Biochemist: The target is a YjbQ family protein from a Candidatus Woesearchaeota archaeon: MEEISISTGARREIIDITSEVEAIVAKSGVKEGICVVYAPHATAAILIMEADGLVEKDVLSSLSNLVPNDDRYEHSHGSEGHGASHVKSSLFSPSESIPVSKGKLRLGTWQSIAFCELDGPRSDRKALIQVIGA

The starting nanobody, numbered sequentially along its chain, is: QVQLVESGGGLVQAGGSLRLSCAASGFTSDDRSTYWYRQAPGKEREWVAAISWDGRIKRYADSVKGRFTISRDNAKNTVYLQMNSLKPEDTAVYYCNVAVRLARNEFEDYWGQGTQVTVSA

A model of the two together, with the target as the first chain:
Amino acid sequence: MEEISISTGARREIIDITSEVEAIVAKSGVKEGICVVYAPHATAAILIMEADGLVEKDVLSSLSNLVPNDDRYEHSHGSEGHGASHVKSSLFSPSESIPVSKGKLRLGTWQSIAFCELDGPRSDRKALIQVIGA
Amino acid sequence: QVQLVESGGGLVQAGGSLRLSCAASGFTSDDRSTYWYRQAPGKEREWVAAISWDGRIKRYADSVKGRFTISRDNAKNTVYLQMNSLKPEDTAVYYCNVAVRLARNEFEDYWGQGTQVTVSA
Repeated sequence: MEEISISTGARREIIDITSEVEAIVAKSGVKEGICVVYAPHATAAILIMEADGLVEKDVLSSLSNLVPNDDRYEHSHGSEGHGASHVKSSLFSPSESIPVSKGKLRLGTWQSIAFCELDGPRSDRKALIQVIGA
Repeated sequence: QVQLVESGGGLVQAGGSLRLSCAASGFTSDDRSTYWYRQAPGKEREWVAAISWDGRIKRYADSVKGRFTISRDNAKNTVYLQMNSLKPEDTAVYYCNVAVRLARNEFEDYWGQGTQVTVSA
């Protein structure tokens, strides 16, 4: 199991972690298998998406429209919008699984692995990467 | 020409601190990450820590978590390894490695010459 530490600088933010996950897979020695990426946080998520600033903006704004930051949530302690952040992370999911074949992550051309901050900024976010041989 | 130069090694007593530097020049791509490795005599080289080009993503080997901190100053094109609470087991030659991402799943590695760290009991 490998762990990366991520510093986030905004309340909501999408960070492309694809290069770091690719390097972990390349050094793992696993040729065929699966790579699991997991955010062990109640207010963060892992996404497969295009790493483009406009797509990132659209994802975050769409999520805000679906799950508004207001006082409708029974989980209301913490910072403003914290309850909504729990709902958002549950809707996106904390994990993604990517096939490994020929020692490589099998992402499509426009697919990237993104860490999604939903209740930032945080200096100590983690992503766990587990590469499992077949 | 690509060049990596490590510095800051030396002799220190257990419990002490050192800060290693890796100065880089000649790189033309920002699509790269910097790693510290170490090698004790008669042992295989082992990975120690990593930092992304923009400094936001960091990774540490379990043996050094909480004691070592990796950082970077891009204005100086330099990566640092702050080593605190040093143990005799940390004695090794420390190497700077830059992995340049050439394409998806394709990396090219560049290595420095190393700097000796010796931790006495």

Structural biologist: All structures and binding effects here are computed, with no binder made or tested.

Biochemist: What does the first trial, p.Arg56Asn with p.Arg101Lys and p.Arg104His, do to the nanobody?

Structural biologist: Arg56 in CDR2 contacts target Ser7, Glu13 and Ile15. In CDR3, Arg101 contacts target Ser19 and Glu22, while Arg104 hydrogen-bonds to target Gly108 and Gln111. The variant ranks far lower, with no reliable pose to explain why.

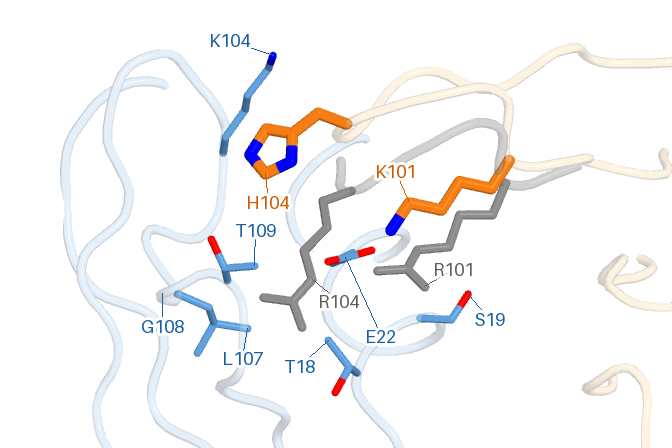
p.Arg104His and p.Arg101Lys overlaid on the earlier pose, with old side chains gray, new ones orange and target residues, including Glu22 and Gly108, blue. Only one of the repeated predictions is pictured each time, with dashes for its possible hydrogen bonds; the text follows the consensus of the predictions, so the two can differ.

Biochemist: And p.Arg104Pro with p.Asn105Gly?

Structural biologist: Arg104 has those hydrogen bonds; Asn105 touches target Glu22, Lys104 and Leu105. The pair scores below the start. The pose shifts, proline only grazes the target, and glycine keeps just the backbone bond to target Glu22, so lost contacts probably matter.

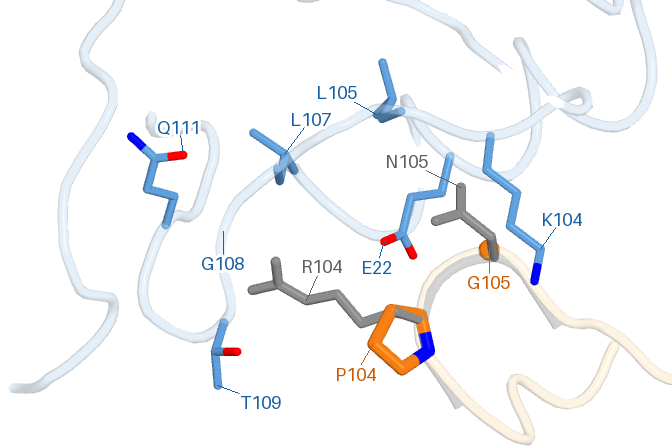
p.Arg104Pro and p.Asn105Gly near target Glu22 and Gln111.

Biochemist: What about that pair plus p.Ser33Ile?

Structural biologist: Ser33 in CDR1 skims target Glu20. This combination is predicted to boost binding greatly and becomes the working design. Ile33 rests against that glutamate, and binder Glu106 gains a salt bridge to target Lys104. The previous trial isolates isoleucine as the difference, probably through better packing.

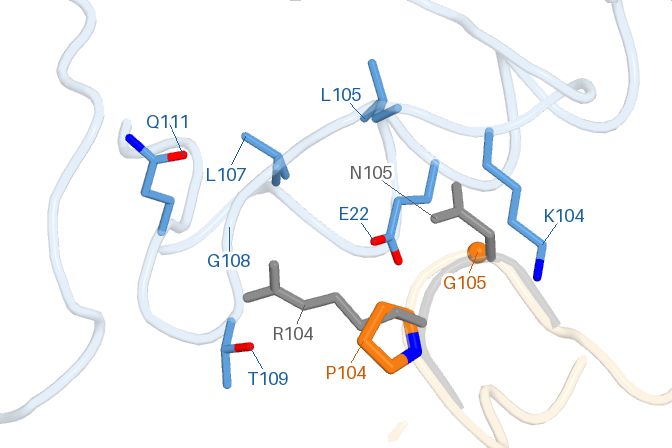
p.Arg104Pro and p.Asn105Gly near target Glu22 and Lys104.

Biochemist: Next, p.Arg59Lys, p.Pro104Lys and p.Phe107Ile?

Structural biologist: Arg59 in CDR2 salt-bridges target Glu2 and lies against Ile4 and Ile24. Pro104 makes little contact, and Phe107 covers target Glu22 and Ala23. The variant scores far below the working design. Its placement is uncertain, leaving the cause open.

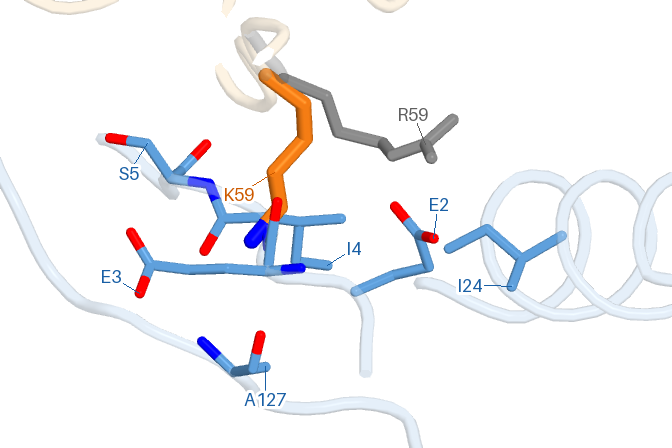
p.Arg59Lys overlaid on the earlier pose, near target Glu2 and Ile4.

Biochemist: How about p.Arg59Tyr with p.Gly105Asp?

Structural biologist: Arg59 holds target Glu2, and Gly105's backbone bonds to target Glu22. Predicted binding is worse. Tyrosine keeps the isoleucine contacts without the salt bridge, aspartate adds contacts but puts negative charge beside target Glu22, and binder Glu106 loses its bridge. Poorer charge matching seems likely.

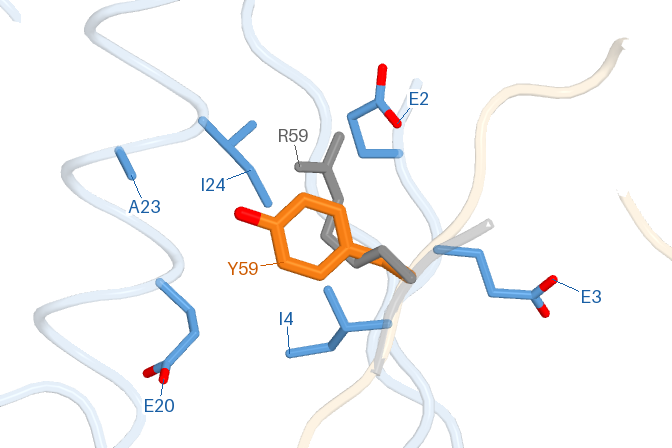
p.Arg59Tyr near target Glu2, Ile4 and Ile24.

Biochemist: And p.Asp31Thr, p.Ile57Tyr and p.Gly105Lys?

Structural biologist: Asp31 hydrogen-bonds to target Ser19, Ile57 nestles among target Ile4, Ile17 and Glu20, and Gly105 meets target Glu22. The trio ranks much lower. Tyrosine might crowd the isoleucine's site, but no dependable pose supports that.

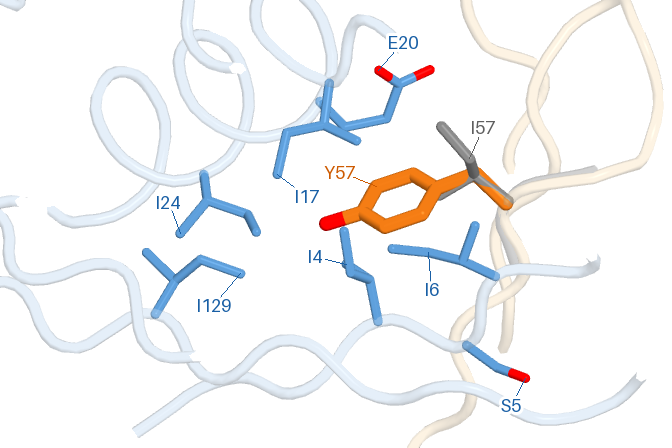
p.Ile57Tyr overlaid on the earlier pose, near target Ile4, Ile17 and Glu20.

Biochemist: What comes of p.Tyr35Phe, p.Arg56Asn and p.Pro104Ile?

Structural biologist: Tyr35 leans on target Lys27, Arg56 salt-bridges target Glu13, and Pro104 brushes the surface. Together they are predicted to diminish binding sharply. Phenylalanine keeps its contact and isoleucine touches lightly, but asparagine retains only backbone pairing with target Ser7. Losing target Glu13 and Ile15 is the likeliest cost.

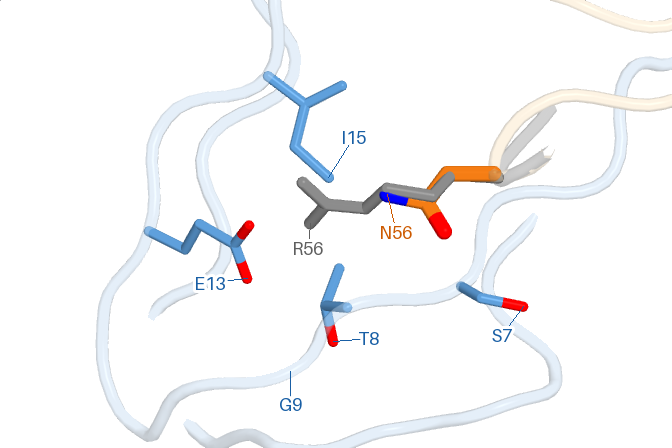
p.Arg56Asn near target Ser7, Glu13 and Ile15.

Biochemist: And p.Gly105Asn with p.Phe107Leu?

Structural biologist: Both original residues contact target Glu22, and Phe107 also covers target Ala23. This ranks far lower. Asparagine adds contacts, while leucine reaches only the alanine, suggesting that the broad ring suits this helix better.

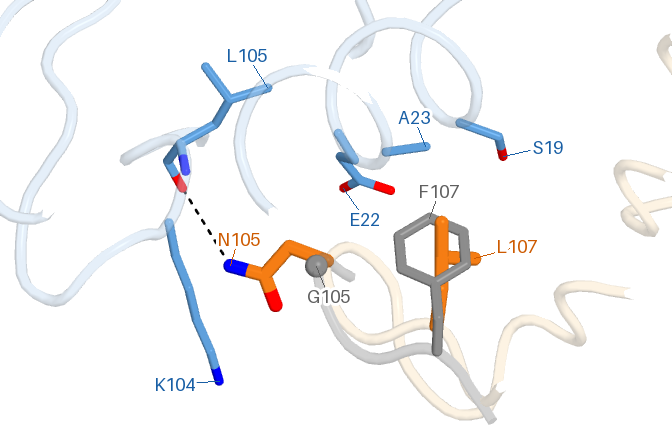
p.Phe107Leu and p.Gly105Asn near target Glu22 and Ala23.

Biochemist: What about p.Tyr35Arg, p.Arg59Asn and p.Phe107Ser?

Structural biologist: The originals touch target Lys27, the patch around Glu2, and Glu22 with Ala23, respectively. The design is predicted to bind much worse. Arg35 leaves the lysine, Asn59 keeps only target Ile4, and Ser107 has no lasting contact. Binder Tyr37 also loses its hydrogen bond to target Lys27. These losses probably outweigh packing gained elsewhere.

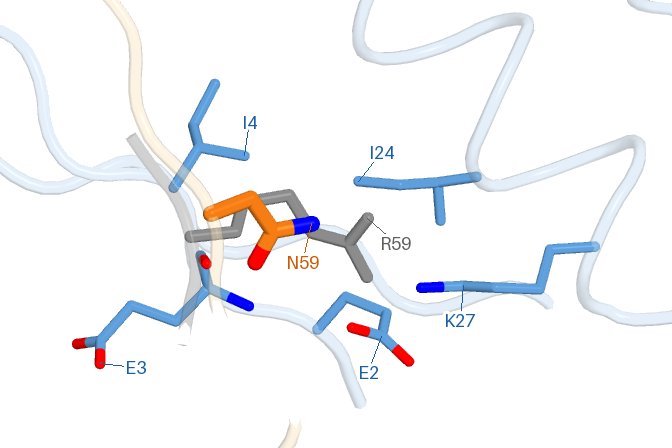
p.Arg59Asn near target Glu2, Ile4 and Ile24.

Biochemist: Then p.Tyr35Trp with p.Glu106Asp?

Structural biologist: Tyr35 meets target Lys27, while Glu106 both salt-bridges and lies along target Lys104. The pair scores lower. Tryptophan keeps its contact; the shorter aspartate keeps the bridge but loses the packing, which may explain the drop.

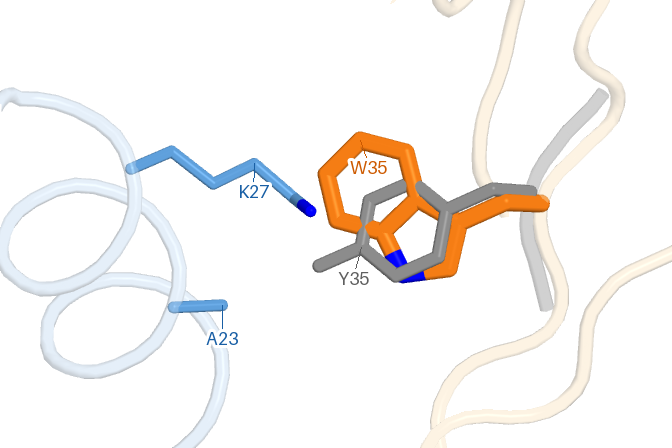
p.Tyr35Trp near target Ala23 and Lys27.

Biochemist: And p.Ile33Ser, p.Gly105Asn and p.Asp109Asn?

Structural biologist: Ile33 presses on target Glu20, Gly105 bonds to target Glu22, and Asp109 grazes target Lys27. The result ranks far lower, without a trustworthy pose. That fits isoleucine's earlier benefit, though the other substitutions could contribute.

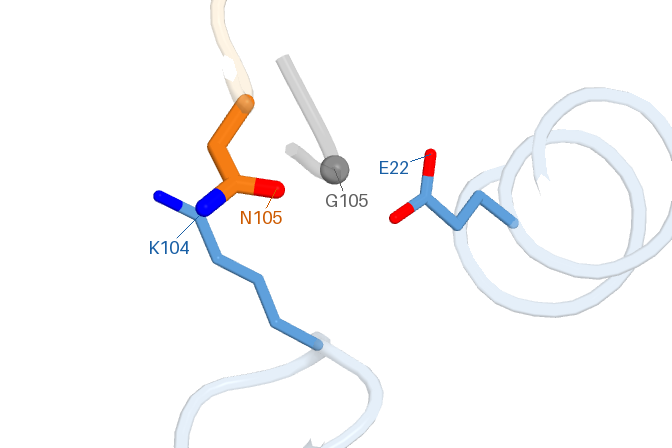
p.Gly105Asn overlaid on the earlier pose, near target Glu22 and Lys104.

Biochemist: How do p.Ser52His, p.Arg56Lys and p.Arg59Ser fare?

Structural biologist: Ser52 skims target Glu20, and the arginines bridge to target Glu13 and Glu2. Predicted binding is far worse. Histidine sits against target Glu20 and lysine keeps its bridge, but target Ile15, Glu2 and Ile24 lose these partners. Arginine's reach may matter alongside its charge.

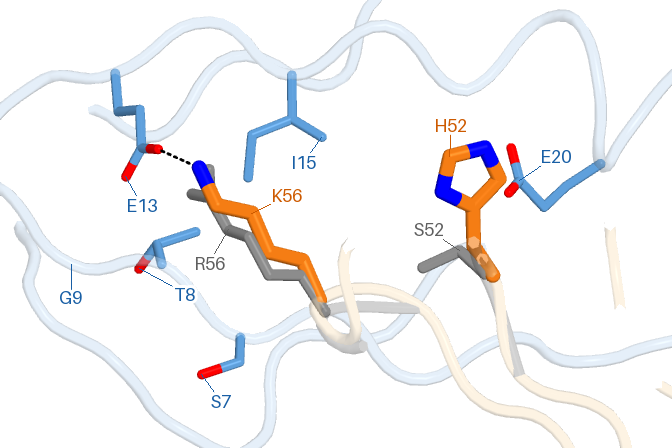
p.Arg56Lys and p.Ser52His near target Glu13, Ile15 and Glu20.

Biochemist: And p.Trp53Tyr with p.Asp54Ser?

Structural biologist: Neither CDR2 residue touches the target consistently. The pair scores above the working design and is carried forward. The replacements make no stable contact either, so contacts don't explain the gain.

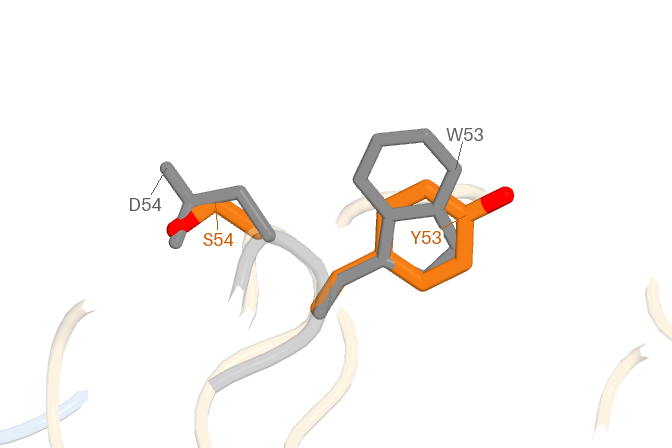
p.Trp53Tyr and p.Asp54Ser, with no target residue close enough to draw.

Biochemist: What about p.Asp31Ile with p.Tyr35Leu?

Structural biologist: Asp31 hydrogen-bonds to target Ser19, and Tyr35 rests on target Lys27. These substitutions are predicted to diminish binding greatly. Both replacements merely brush their partners, and binder Arg101 slips off target Ser19. Aliphatic side chains seem poor substitutes for the hydrogen bond and ring.

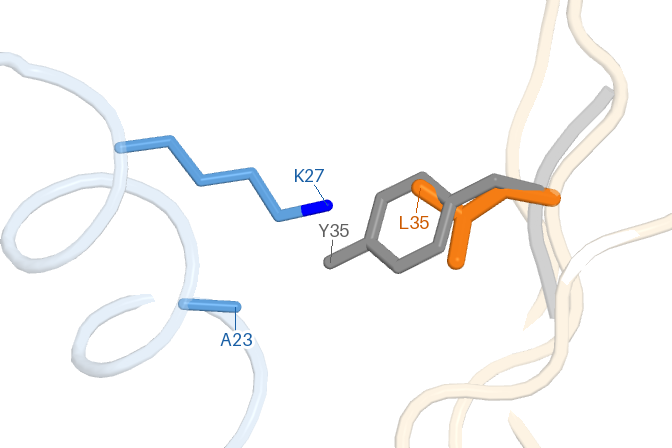
p.Tyr35Leu near target Ala23 and Lys27.

Biochemist: Next, p.Ser29Asp, p.Pro104Arg and p.Phe107Tyr?

Structural biologist: Ser29 has no steady partner, Pro104 makes glancing contact, and Phe107 covers target Glu22 and Ala23. The variant ranks much lower. Asp29 stays free and arginine gains contacts, including a bridge to target Glu22, but Tyr107 disengages and Gly105 loses its backbone bond. The loop probably sits less well.

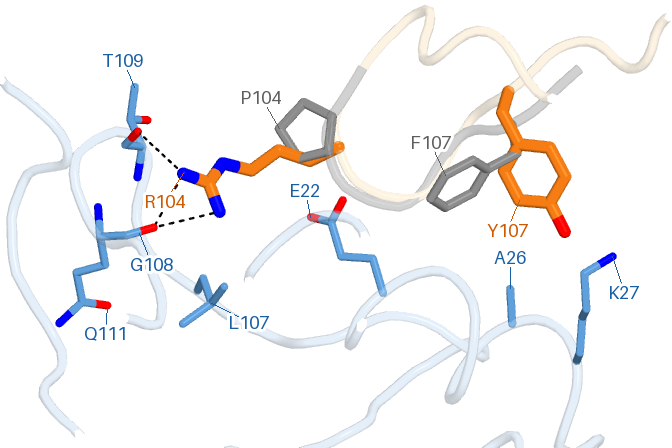
p.Pro104Arg and p.Phe107Tyr near target Glu22 and Gln111.

Biochemist: And p.Ser52His with p.Arg56Tyr?

Structural biologist: Ser52 lies near target Glu20; Arg56 engages target Ser7, Glu13 and Ile15. This scores far below the working design. Histidine touches only lightly, and tyrosine keeps just the backbone pairing, again suggesting that arginine's side chain matters.

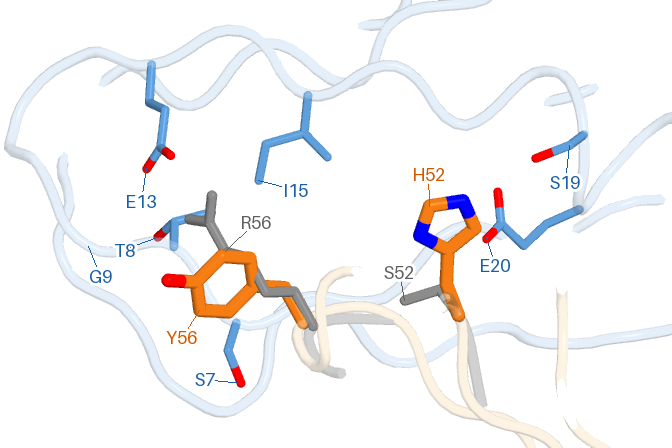
p.Arg56Tyr and p.Ser52His near target Ser7, Glu13 and Glu20.

Biochemist: What of p.Arg56Asn, p.Gly105Asp and p.Asp109Ser?

Structural biologist: The originals bridge to target Glu13, bond to Glu22 and graze Lys27, respectively. The variant is predicted to bind far worse. No convincing pose emerges, though the earlier charge mismatches may recur.

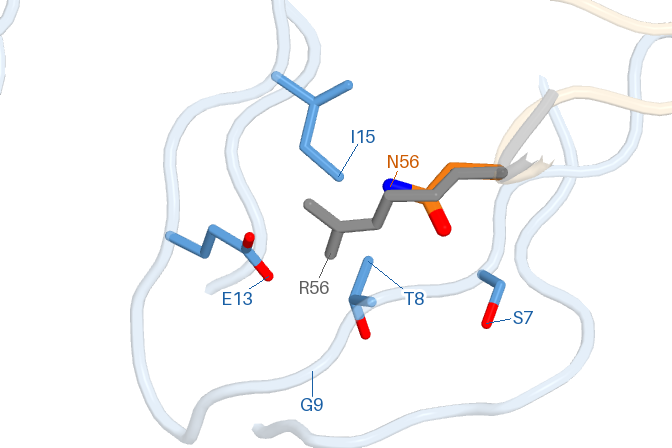
p.Arg56Asn overlaid on the earlier pose, near target Glu13 and Ile15.

Biochemist: And p.Ile33Glu, p.Lys58Tyr and p.Asn97Arg?

Structural biologist: Ile33 now contacts target Ser19 and Glu20, Lys58 pairs backbones with target Ser5, and Asn97 skims target Lys27. The trio ranks far lower. Tyrosine adds contacts and arginine finds no steady partner. Glu33 hydrogen-bonds to target Glu20's backbone but brings like charges together, which may be why binder Asp31, Tyr35 and Arg59 lose contacts.

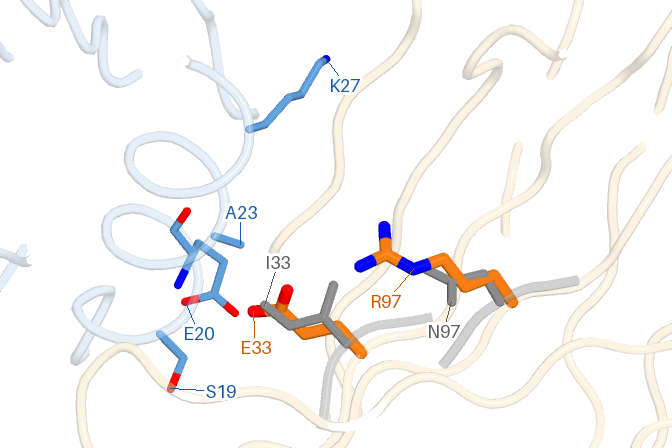
p.Ile33Glu and p.Asn97Arg near target Glu20 and Lys27.

Biochemist: Which design is best overall?

Structural biologist: The one carrying p.Ser33Ile, p.Trp53Tyr, p.Asp54Ser, p.Arg104Pro and p.Asn105Gly, which ranks far above the start with a confidently predicted interface: QVQLVESGGGLVQAGGSLRLSCAASGFTSDDRITYWYRQAPGKEREWVAAISYSGRIKRYADSVKGRFTISRDNAKNTVYLQMNSLKPEDTAVYYCNVAVRLAPGEFEDYWGQGTQVTVSA

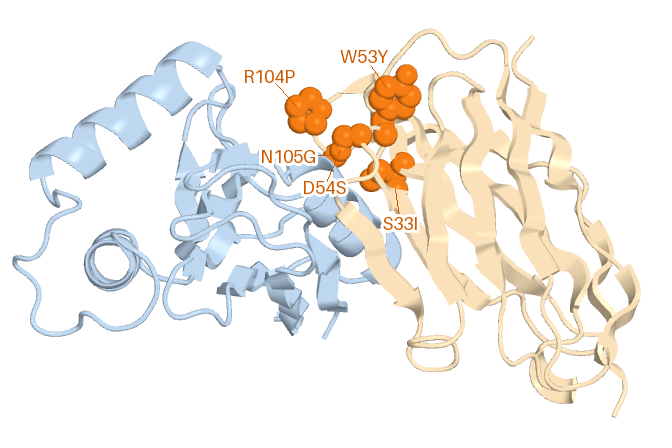
The final complex, with the target pale blue, the binder pale orange and side chains differing from the start as orange spheres.

Biochemist: So what does this target want from a binder?

Structural biologist: The predictions favor backbone pairing from binder positions 56 and 58 to target Ser7 and Ser5, with hydrophobic Ile57 alongside. They favor positive partners for the target's glutamates: binder Arg56 for Glu13, Arg59 for Glu2, Lys65 for Glu3 and Arg101 for Glu22.

Along the target's helix, they favor binder Asp31 bonding to Ser19, Ile33 against Glu20, Phe107 over Glu22 and Ala23, and Tyr35 and Tyr37 at Lys27. Binder Glu106 suits target Lys104.

They disfavor acids at binder positions 33 and 105, replacing Arg56 or Arg59, and giving up the rings at 35 and 107. Only Ile33's benefit is isolated; the other preferences are inferred from contacts and grouped substitutions.